# Fitting a minibinder to a DUF4251 domain

How does a binder cover a surface where oily and polar groups lie side by side? Burying hydrocarbon is generally favorable, but a polar group stripped of its water needs a new partner. Our target, a DUF4251 domain-containing protein from Bacteroidales, poses this problem across a site built from strands, loops and a short helical segment.

Target sequence: MKKIILALMLCMSYLTSFAQKDSTIFKGYLSNNEYEVYLQINFYQNDIKVPGQEIFGTIAGFLGDRKDSRKWLITNAAIEGKTAHLSIINDYGSEDLIADLTLESDGTYSLKQITGSNIKIARNRKWVKIPKKLTFMKK

Starting binder sequence: SLEEIAEAEDKVKRARRFLAVLRRLYRRQMEQIAKQGKPNPKRPQVSPEQIRETERRLAKLERELAELIREEAAQ

This is the structural model for those sequences.
Amino acid sequence: MKKIILALMLCMSYLTSFAQKDSTIFKGYLSNNEYEVYLQINFYQNDIKVPGQEIFGTIAGFLGDRKDSRKWLITNAAIEGKTAHLSIINDYGSEDLIADLTLESDGTYSLKQITGSNIKIARNRKWVKIPKKLTFMKK
Amino acid sequence: SLEEIAEAEDKVKRARRFLAVLRRLYRRQMEQIAKQGKPNPKRPQVSPEQIRETERRLAKLERELAELIREEAAQ
């Protein structure tokens, strides 16, 4: 009797934890340790401000770099199930692209650059392209 | 100061470039809609309001730059 009740309570807790995650797929902080880049996003409210750059207002999100202050702006996002289609512009306004952000079955996120410019980051005073497909972990 | 003017000029330049890209994206999307009769569901859409908000921010930055220049010239 006591063991069955405990098992049912654990199952119910487990089920409620799964249900809560579906409502915020494209809201939060996503990180890639290999390139030391991150995504700060909210595709539901589009309320993200780029730190220190009020000229962009509020937008869907940005890709930032832990080693440099440059940002790639996610100006607009269109959610289609577990994929969001993104319009991305660098913070200087000189390059733009279309990318897809997909929540994969293993719980990781894949950012895939589809068409336009390549996303670049500054390393040792040089531009380094990030891969066309890069995996992020939600934190 | 001359530093404040340089910072304001950089903000204006970046805001102008950002607006130009939004306008280009909007024109491309309207051309695509005209050809296909509906928005492409695999492309995010730029709204006229997003462009107007950016125009308003740019106009404010341009006024701030002009005021800094007038203040510097009066010293």
């Amino acid at each position: 009797m006591k063991k069955i009740i405990l098992a049912l309570m654990l199952c119910m807790s487990y089920l409620t934890s799964f249900a809560q995650k579906d409502s915020t797929i494209f809201k939060g902080y996503l990180s890639n340790n290999e390139y030391e880049v991150y995504l700060q996003i909210n595709f539901y409210q589009n309320d993200i401000k780029v730190p220190g750059q009020e000229i962009f207002g509020t937008i869907a999100g940005f890709l930032g770099d832990r080693k440099d202050s440059r940002k790639w702006l996610i100006t607009n996002a269109a959610i289609e199930g577990k994929t969001a289609h993104l319009s991305i512009i660098n913070d200087y306004g000189s390059e733009d692209l279309i990318a897809d952000l997909t929540l994969e079955s293993d719980g990781t996120y894949s950012l895939k650059q589809i068409t336009g410019s390549n996303i670049k980051i500054a390393r040792n005073r040089k531009w380094v392209k990030i891969p066309k497909k890069l995996t992020f972990m939600k934190k | 100061s001359l530093e404040e003017i340089a910072e304001a000029e950089d903000k204006v330049k970046r805001a102008r470039r950002f607006l130009a890209v939004l306008r280009r994206l909007y024109r491309r999307q309207m051309e695509q809609i005209a050809k296909q009769g509906k928005p492409n569901p695999k492309r995010p859409q730029v709204s006229p309001e997003q462009i107007r908000e950016t125009e308003r921010r740019l106009a404010k930055l341009e006024r701030e730059l002009a005021e800094l220049i007038r203040e510097e010239a009066a010293q």

The 75-residue minibinder meets the target with two helices and the loop between them. Each mutant is made from the running best, initially this starting design, and compared with it. All structures and effects on binding described here come from computation, not from experiment.

## Proline 44 to asparagine

Pro44, in the binder's loop, rests against target Asn76, Ala77, His85, Leu86 and Ser87. Following its mutation to asparagine, the binder is predicted to bind far less tightly.

Asn44 finds no steady contact, and binder Gln50 loses its hydrogen bond to the backbone of target Thr75. The proline ring probably both fits these strands and restrains the loop. Proline stays.

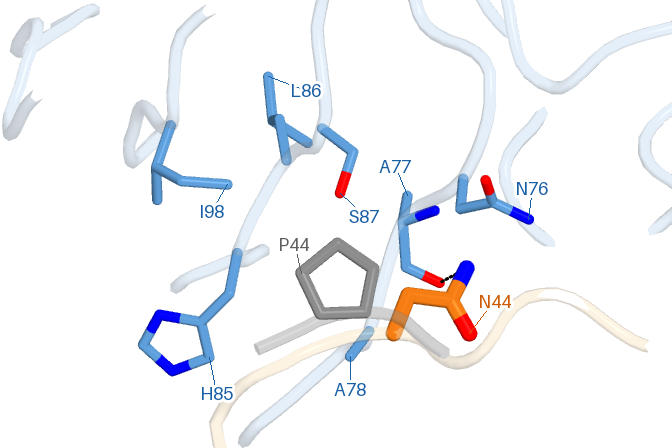
Proline 44 to asparagine, with the old side chain gray, the new one orange, and target residues including Asn76, His85 and Ser87 blue. In every panel, a dashed line is a polar contact in that particular model; some don't hold up in repeat predictions, and the text doesn't count them.

## Aspartate 10 to glutamine and arginine 24 to lysine

Both positions lie in the binder's first helix, where Asp10 has no steady target contact and Arg24 forms a salt bridge with target Asp96. As far as predicted binding goes, the pair of mutations is neutral.

Lys24 preserves the bridge, Gln10 remains unengaged, and binder Arg14 gains a hydrogen bond to the backbone of target Asp91. Either cation seems able to serve Asp96. Neither mutation is kept.

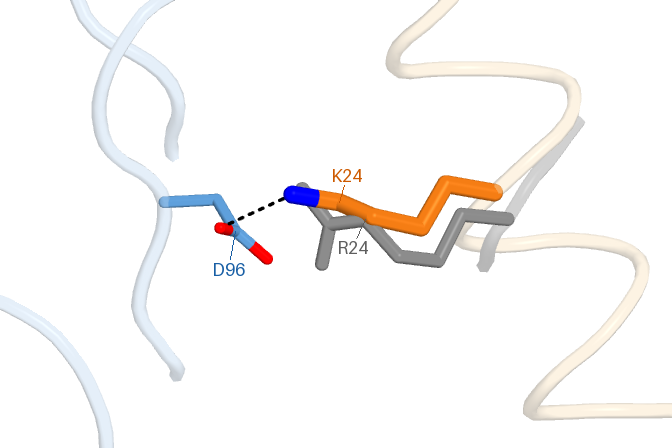
Arginine 24 to lysine, beside target Asp96.

## Arginine 17 to threonine

Binder Arg17, in the first helix, lies against the target loop at Tyr92 and Gly93. Judged against the running best, threonine confers essentially no change in modelled binding.

Thr17 retains only the Gly93 contact, suggesting that packing against Tyr92 from here is dispensable. The mutation is not carried forward.

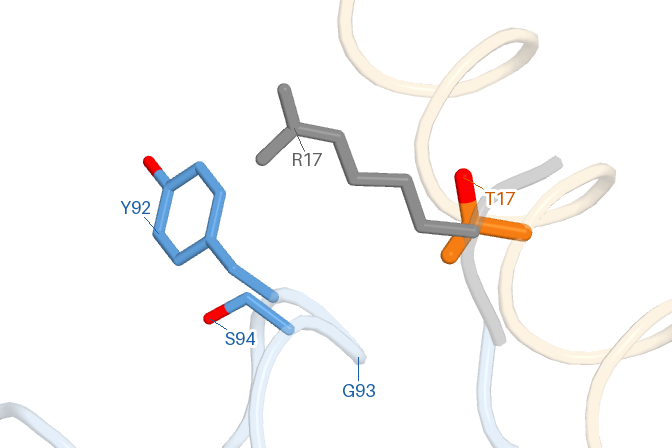
Arginine 17 to threonine, near target Tyr92, Gly93 and Ser94.

## Phenylalanine 18 to tyrosine

From the binder's first helix, Phe18 reaches a largely hydrophobic patch of target Phe56, Leu73, Thr75 and Ile89. In this model, tyrosine appears to leave the binder no better or worse at binding.

Tyr18 keeps these contacts except Leu73, while binder Arg14 and Arg17 gain hydrogen bonds to the target's Asp91 backbone and Tyr92, respectively. The shared aromatic ring probably does most of the work. Phenylalanine remains.

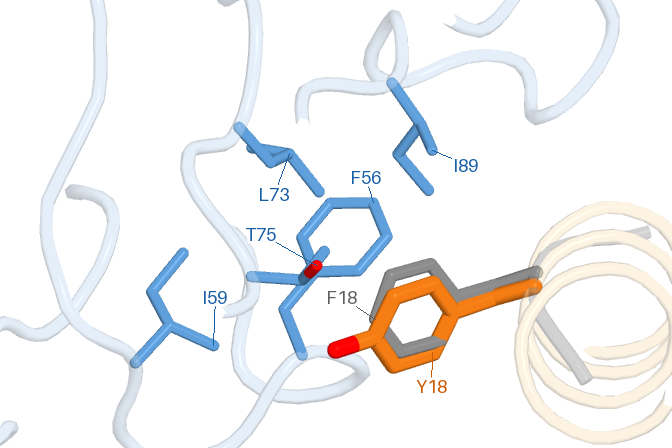
Phenylalanine 18 to tyrosine, among target Phe56, Leu73, Thr75 and Ile89.

## Arginine 43 to proline

Arg43, in the binder's loop, leans on target Ile98. With proline in its place, the binder is expected to hold the target much less tightly.

Pro43 loses Ile98 and only grazes target Ala78. Arginine's long carbon stem can cover a hydrophobic residue that proline may not reach, and proline could also force an unsuitable backbone shape. Arginine is retained.

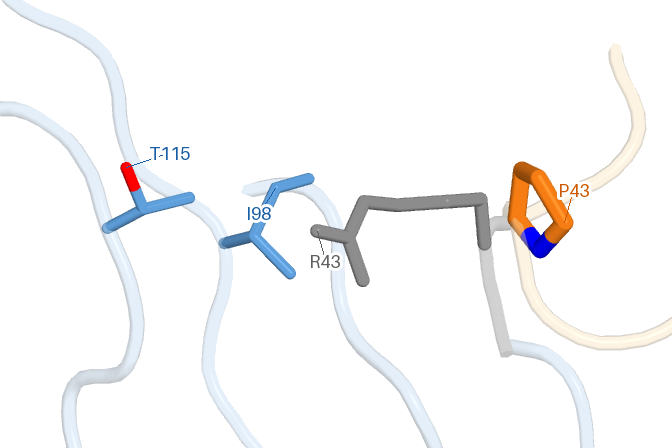
Arginine 43 to proline, with target Ile98 and Thr115.

## Lysine 42 to glutamine

Lys42 of the binder's loop lies against target His85. For computed binding, the change to glutamine is neutral.

Gln42 makes the same contact, so a positive charge seems unnecessary here. The starting design remains the running best.

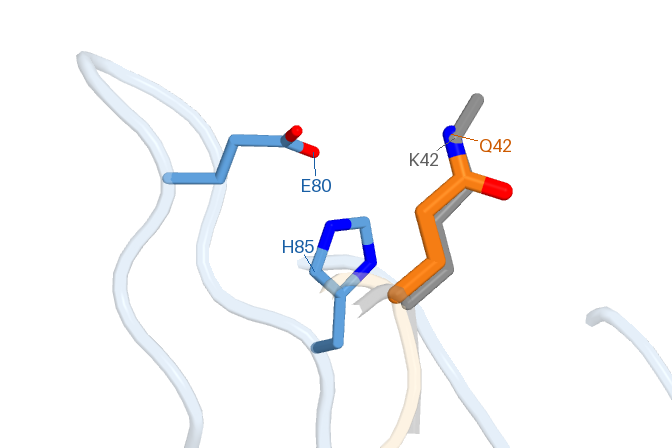
Lysine 42 to glutamine, near target Glu80 and His85.

## Glutamine 32 to tyrosine

Gln32, in the binder's first helix, has no lasting contact with the target. Judged against the running best, tyrosine confers improved predicted binding.

Tyr32 makes no steady contact either, so the interface contacts do not explain the gain. This mutant becomes the running best.

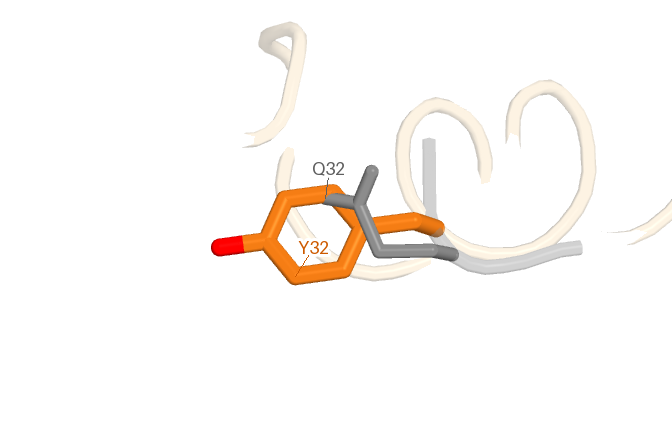
Glutamine 32 to tyrosine, with no target residue close enough to be drawn.

## Arginine 57 to tyrosine

Arg57, in the binder's second helix, hydrogen-bonds to the backbone of target Ile55 and touches target Gly57. In this model, tyrosine appears to leave the binder worse at binding.

Tyr57 rests on Ile55 but gives up both original interactions. A flexible hydrogen-bond donor may suit this stretch of backbone better than a rigid ring. Arginine stays.

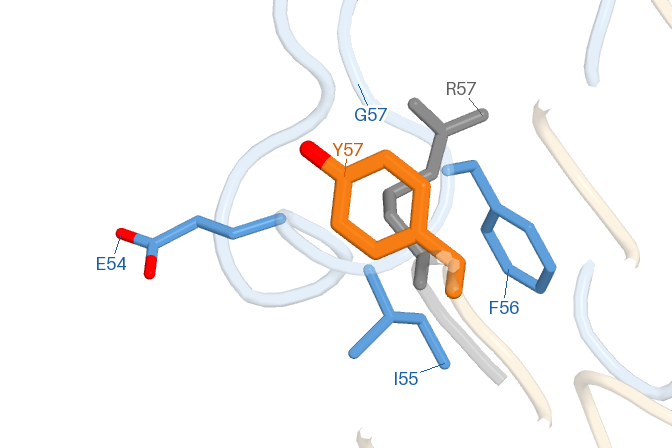
Arginine 57 to tyrosine, beside target Glu54, Ile55, Phe56 and Gly57.

## Lysine 42 to asparagine

Asparagine now replaces binder Lys42, the loop residue touching target His85. Following this mutation, the binder is predicted to bind less tightly.

Asn42 only brushes target Glu80, His85 and Ile98. Since glutamine is tolerated, lost charge is an unlikely cause; a polar amide held closer to the backbone may fit poorly. The mutation is dropped.

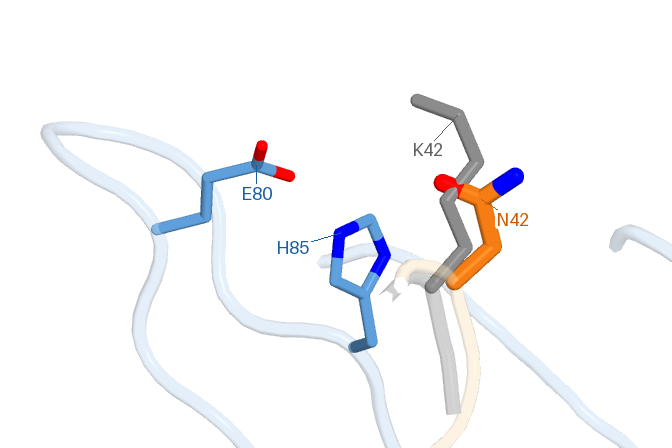
Lysine 42 to asparagine, with target Glu80 and His85.

## Arginine 17 to glycine

This mutation removes the binder's first-helix side chain that lies on target Tyr92 and Gly93. As far as modelled binding goes, it is beneficial.

Gly17 scarcely meets either residue, and glycine usually destabilizes helices, so neither the contacts nor helix preference accounts for the result. Gly17 joins Tyr32 in the running best.

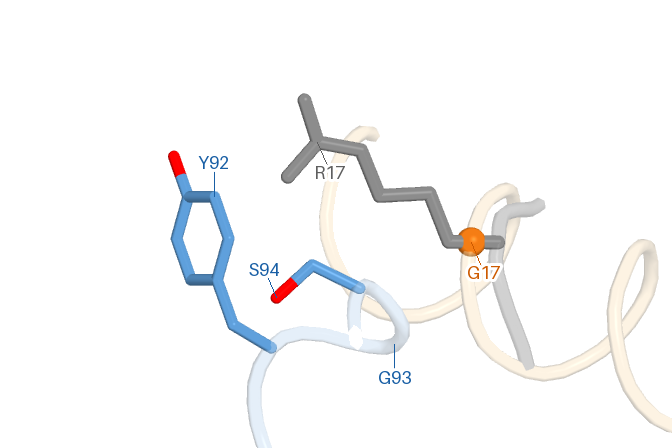
Arginine 17 to glycine, beside target Tyr92, Gly93 and Ser94.

## Phenylalanine 18 to glutamate

Glutamate replaces the binder's ring that sits on target Phe56, Leu73, Thr75 and Ile89. Judged against the running best, it confers greatly diminished predicted binding.

The binder adopts a different pose, with Glu18 against target Ile55 and Phe56. The likely reason is that a carboxylate is costly to dehydrate and cannot replace the ring's hydrophobic packing. Phe18 is kept.

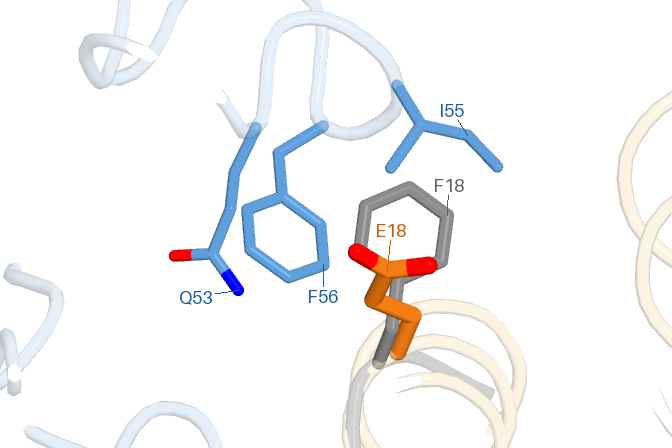
Phenylalanine 18 to glutamate, with the old binder laid onto the new pose, near target Gln53, Ile55 and Phe56.

## Leucine 25 to phenylalanine

Leu25, in the binder's first helix, just reaches target Ser87, Ile89 and Asp96. In this model, phenylalanine appears to leave binding no better or worse.

Phe25 settles against those residues, and binder Leu22 gains contact with target Thr75. Fuller contact evidently does not guarantee a better prediction. The running best is unchanged.

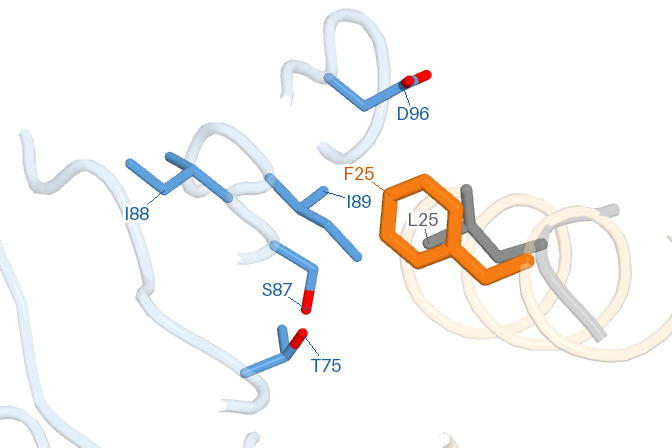
Leucine 25 to phenylalanine, near target Thr75, Ser87, Ile89 and Asp96.

## Phenylalanine 18 to serine and lysine 42 to alanine

Binder Phe18 covers the target patch around Phe56 and Ile89, while binder Lys42 touches target His85. Following both mutations, the binder is expected to bind far less tightly.

Ser18 keeps only Phe56, Ala42 hardly reaches His85, and binder Lys11 loses target Ile55. Losing the ring is a plausible cause, given the glutamate result, but the two mutations' shares cannot be separated. Both are discarded.

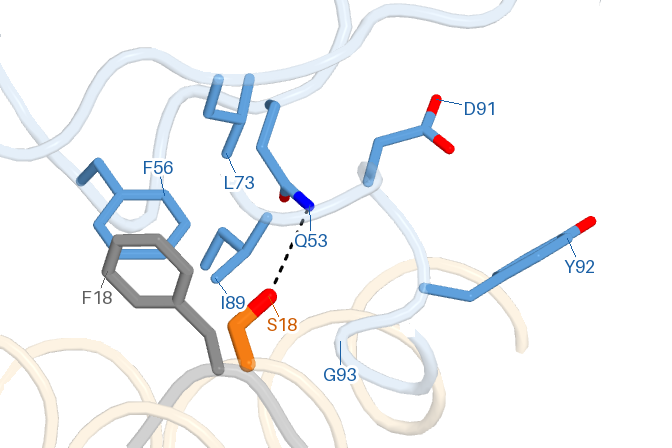
Phenylalanine 18 to serine, with target residues including Phe56, Leu73 and Ile89.

## Alanine 15 to leucine and leucine 25 to phenylalanine

In the binder's first helix, Ala15 grazes target Ile55, and Leu25 lightly touches target Ser87, Ile89 and Asp96. For predicted binding, mutating the two together is beneficial.

Leu15 nestles against target Ile55 and Phe56, while Phe25 again makes fuller contact. Because Phe25 alone is neutral, the added hydrophobic coverage from Leu15 probably supplies the gain, although it may need Phe25 alongside it. Both enter the running best.

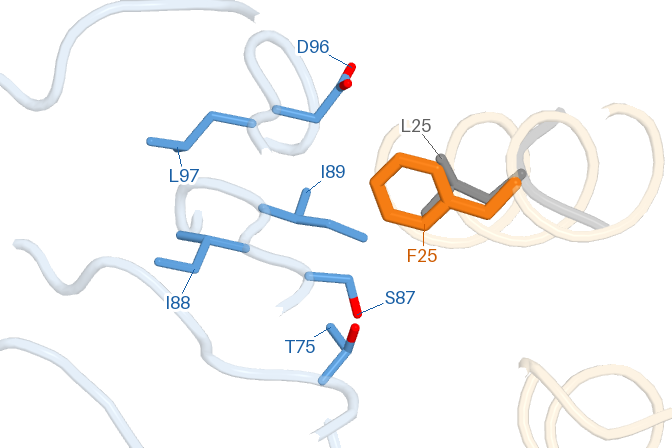
Leucine 25 to phenylalanine in the double mutant, beside target Ser87, Ile89 and Asp96.

## Lysine 42 to leucine

Leucine takes the place of the binder's loop lysine, which rests on target His85. Judged against the running best, it confers no appreciable change in computed binding.

Leu42 only skims target Glu80 and His85. Close packing on His85 therefore seems optional, and its loss cannot alone explain the asparagine result. Lysine remains.

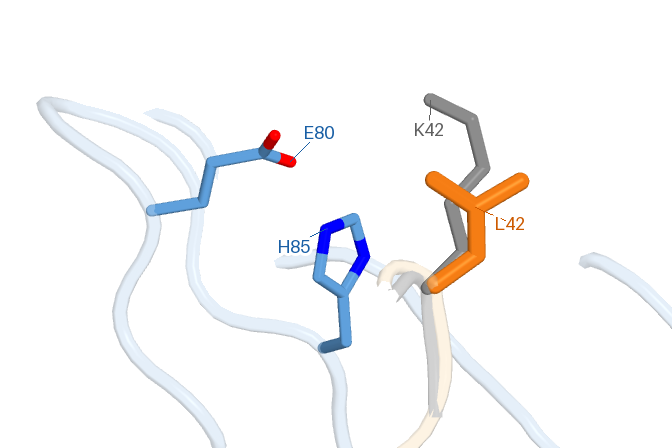
Lysine 42 to leucine, near target Glu80 and His85.

## Glycine 17 to glutamine

In the running best, Gly17 of the first helix makes only glancing contact with target Gly93. In this model, glutamine appears to leave the binder about equally good at binding.

Gln17 lies against Gly93 and hydrogen-bonds to the backbone of target Tyr92. The new bond may merely repay the cost of dehydrating and ordering the side chain. Glycine stays.

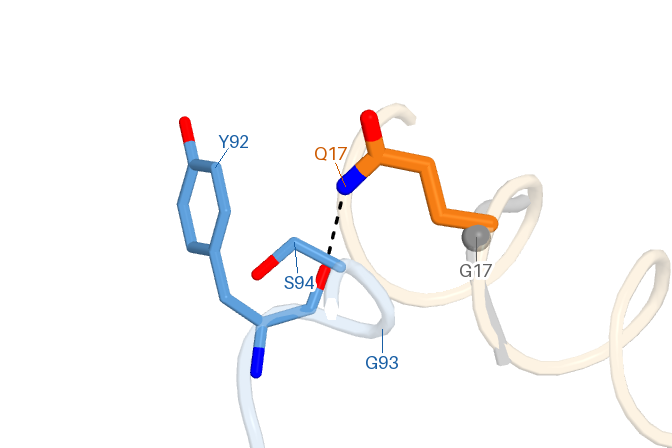
Glycine 17 to glutamine, with target Tyr92, Gly93 and Ser94.

## Leucine 22 to lysine and proline 44 to leucine

Leu22, in the binder's first helix, contacts target Thr75 and Ile89, while binder Pro44 sits on the target strands around Asn76 and His85. Following these mutations, binding is predicted to be much weaker.

Lys22 has no steady contact, and Leu44 shifts to target Ala78. Binder Gln45 and Gln50 lose their hydrogen bonds to the target's Thr75–Asn76 segment, and a new salt bridge from binder Arg28 to target Asp96 does not compensate. Added charge beside a hydrophobic patch and a disturbed loop could both contribute. Neither mutation is kept.

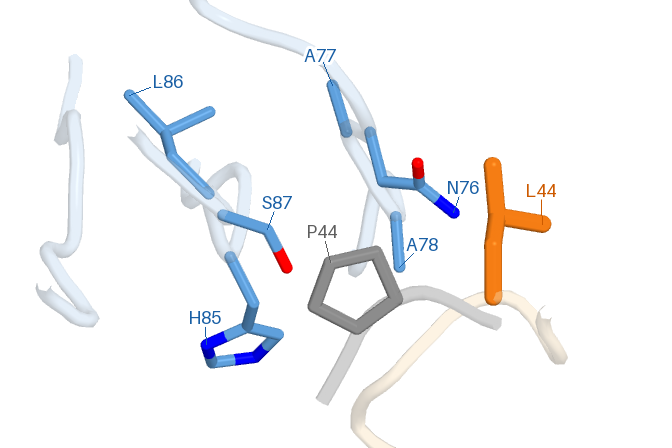
Proline 44 to leucine, near target residues including Asn76, Ala78 and His85.

## The final design

The overall best carries alanine 15 to leucine, arginine 17 to glycine, leucine 25 to phenylalanine and glutamine 32 to tyrosine. Its interface is modelled with confidence, and its predicted binding is far better than the starting design's.

Final sequence: SLEEIAEAEDKVKRLRGFLAVLRRFYRRQMEYIAKQGKPNPKRPQVSPEQIRETERRLAKLERELAELIREEAAQ

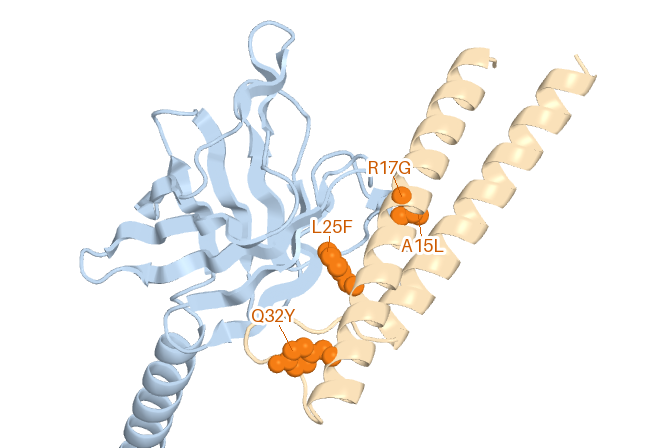
The whole final complex, with the target pale blue, the binder pale orange, and side chains that differ from the start as orange spheres.

## What this target wants from a binder

The predictions favor a hydrophobic face on the binder's first helix. At its center is an aromatic ring at position 18, phenylalanine or tyrosine, over target Phe56, Thr75 and Ile89. Binder Val21 and Leu22 continue this face, and Leu15, tested together with Phe25, extends it onto target Ile55. In the binder's loop, they favor Pro44 against the target strands and Arg43 on target Ile98.

Polar contacts complete the interface: binder Gln45 and Gln50 hydrogen-bond to target Asn76, and arginine or lysine at binder position 24 pairs with target Asp96. Arginine is preferred to tyrosine at position 57, although it is not a steady contact in the final model. Position 42 accepts lysine, glutamine or leucine. Tyrosine at 32 and glycine or glutamine at 17 are favored for reasons the contacts leave open.

The predictions argue against glutamate at 18, proline at 43, and asparagine at 42 or 44. Serine at 18 with alanine at 42, and lysine at 22 with leucine at 44, are disfavored as pairs. Above all, they favor preserving the aromatic ring at 18 and the loop's Arg43 and Pro44, since every large predicted loss involves one of them.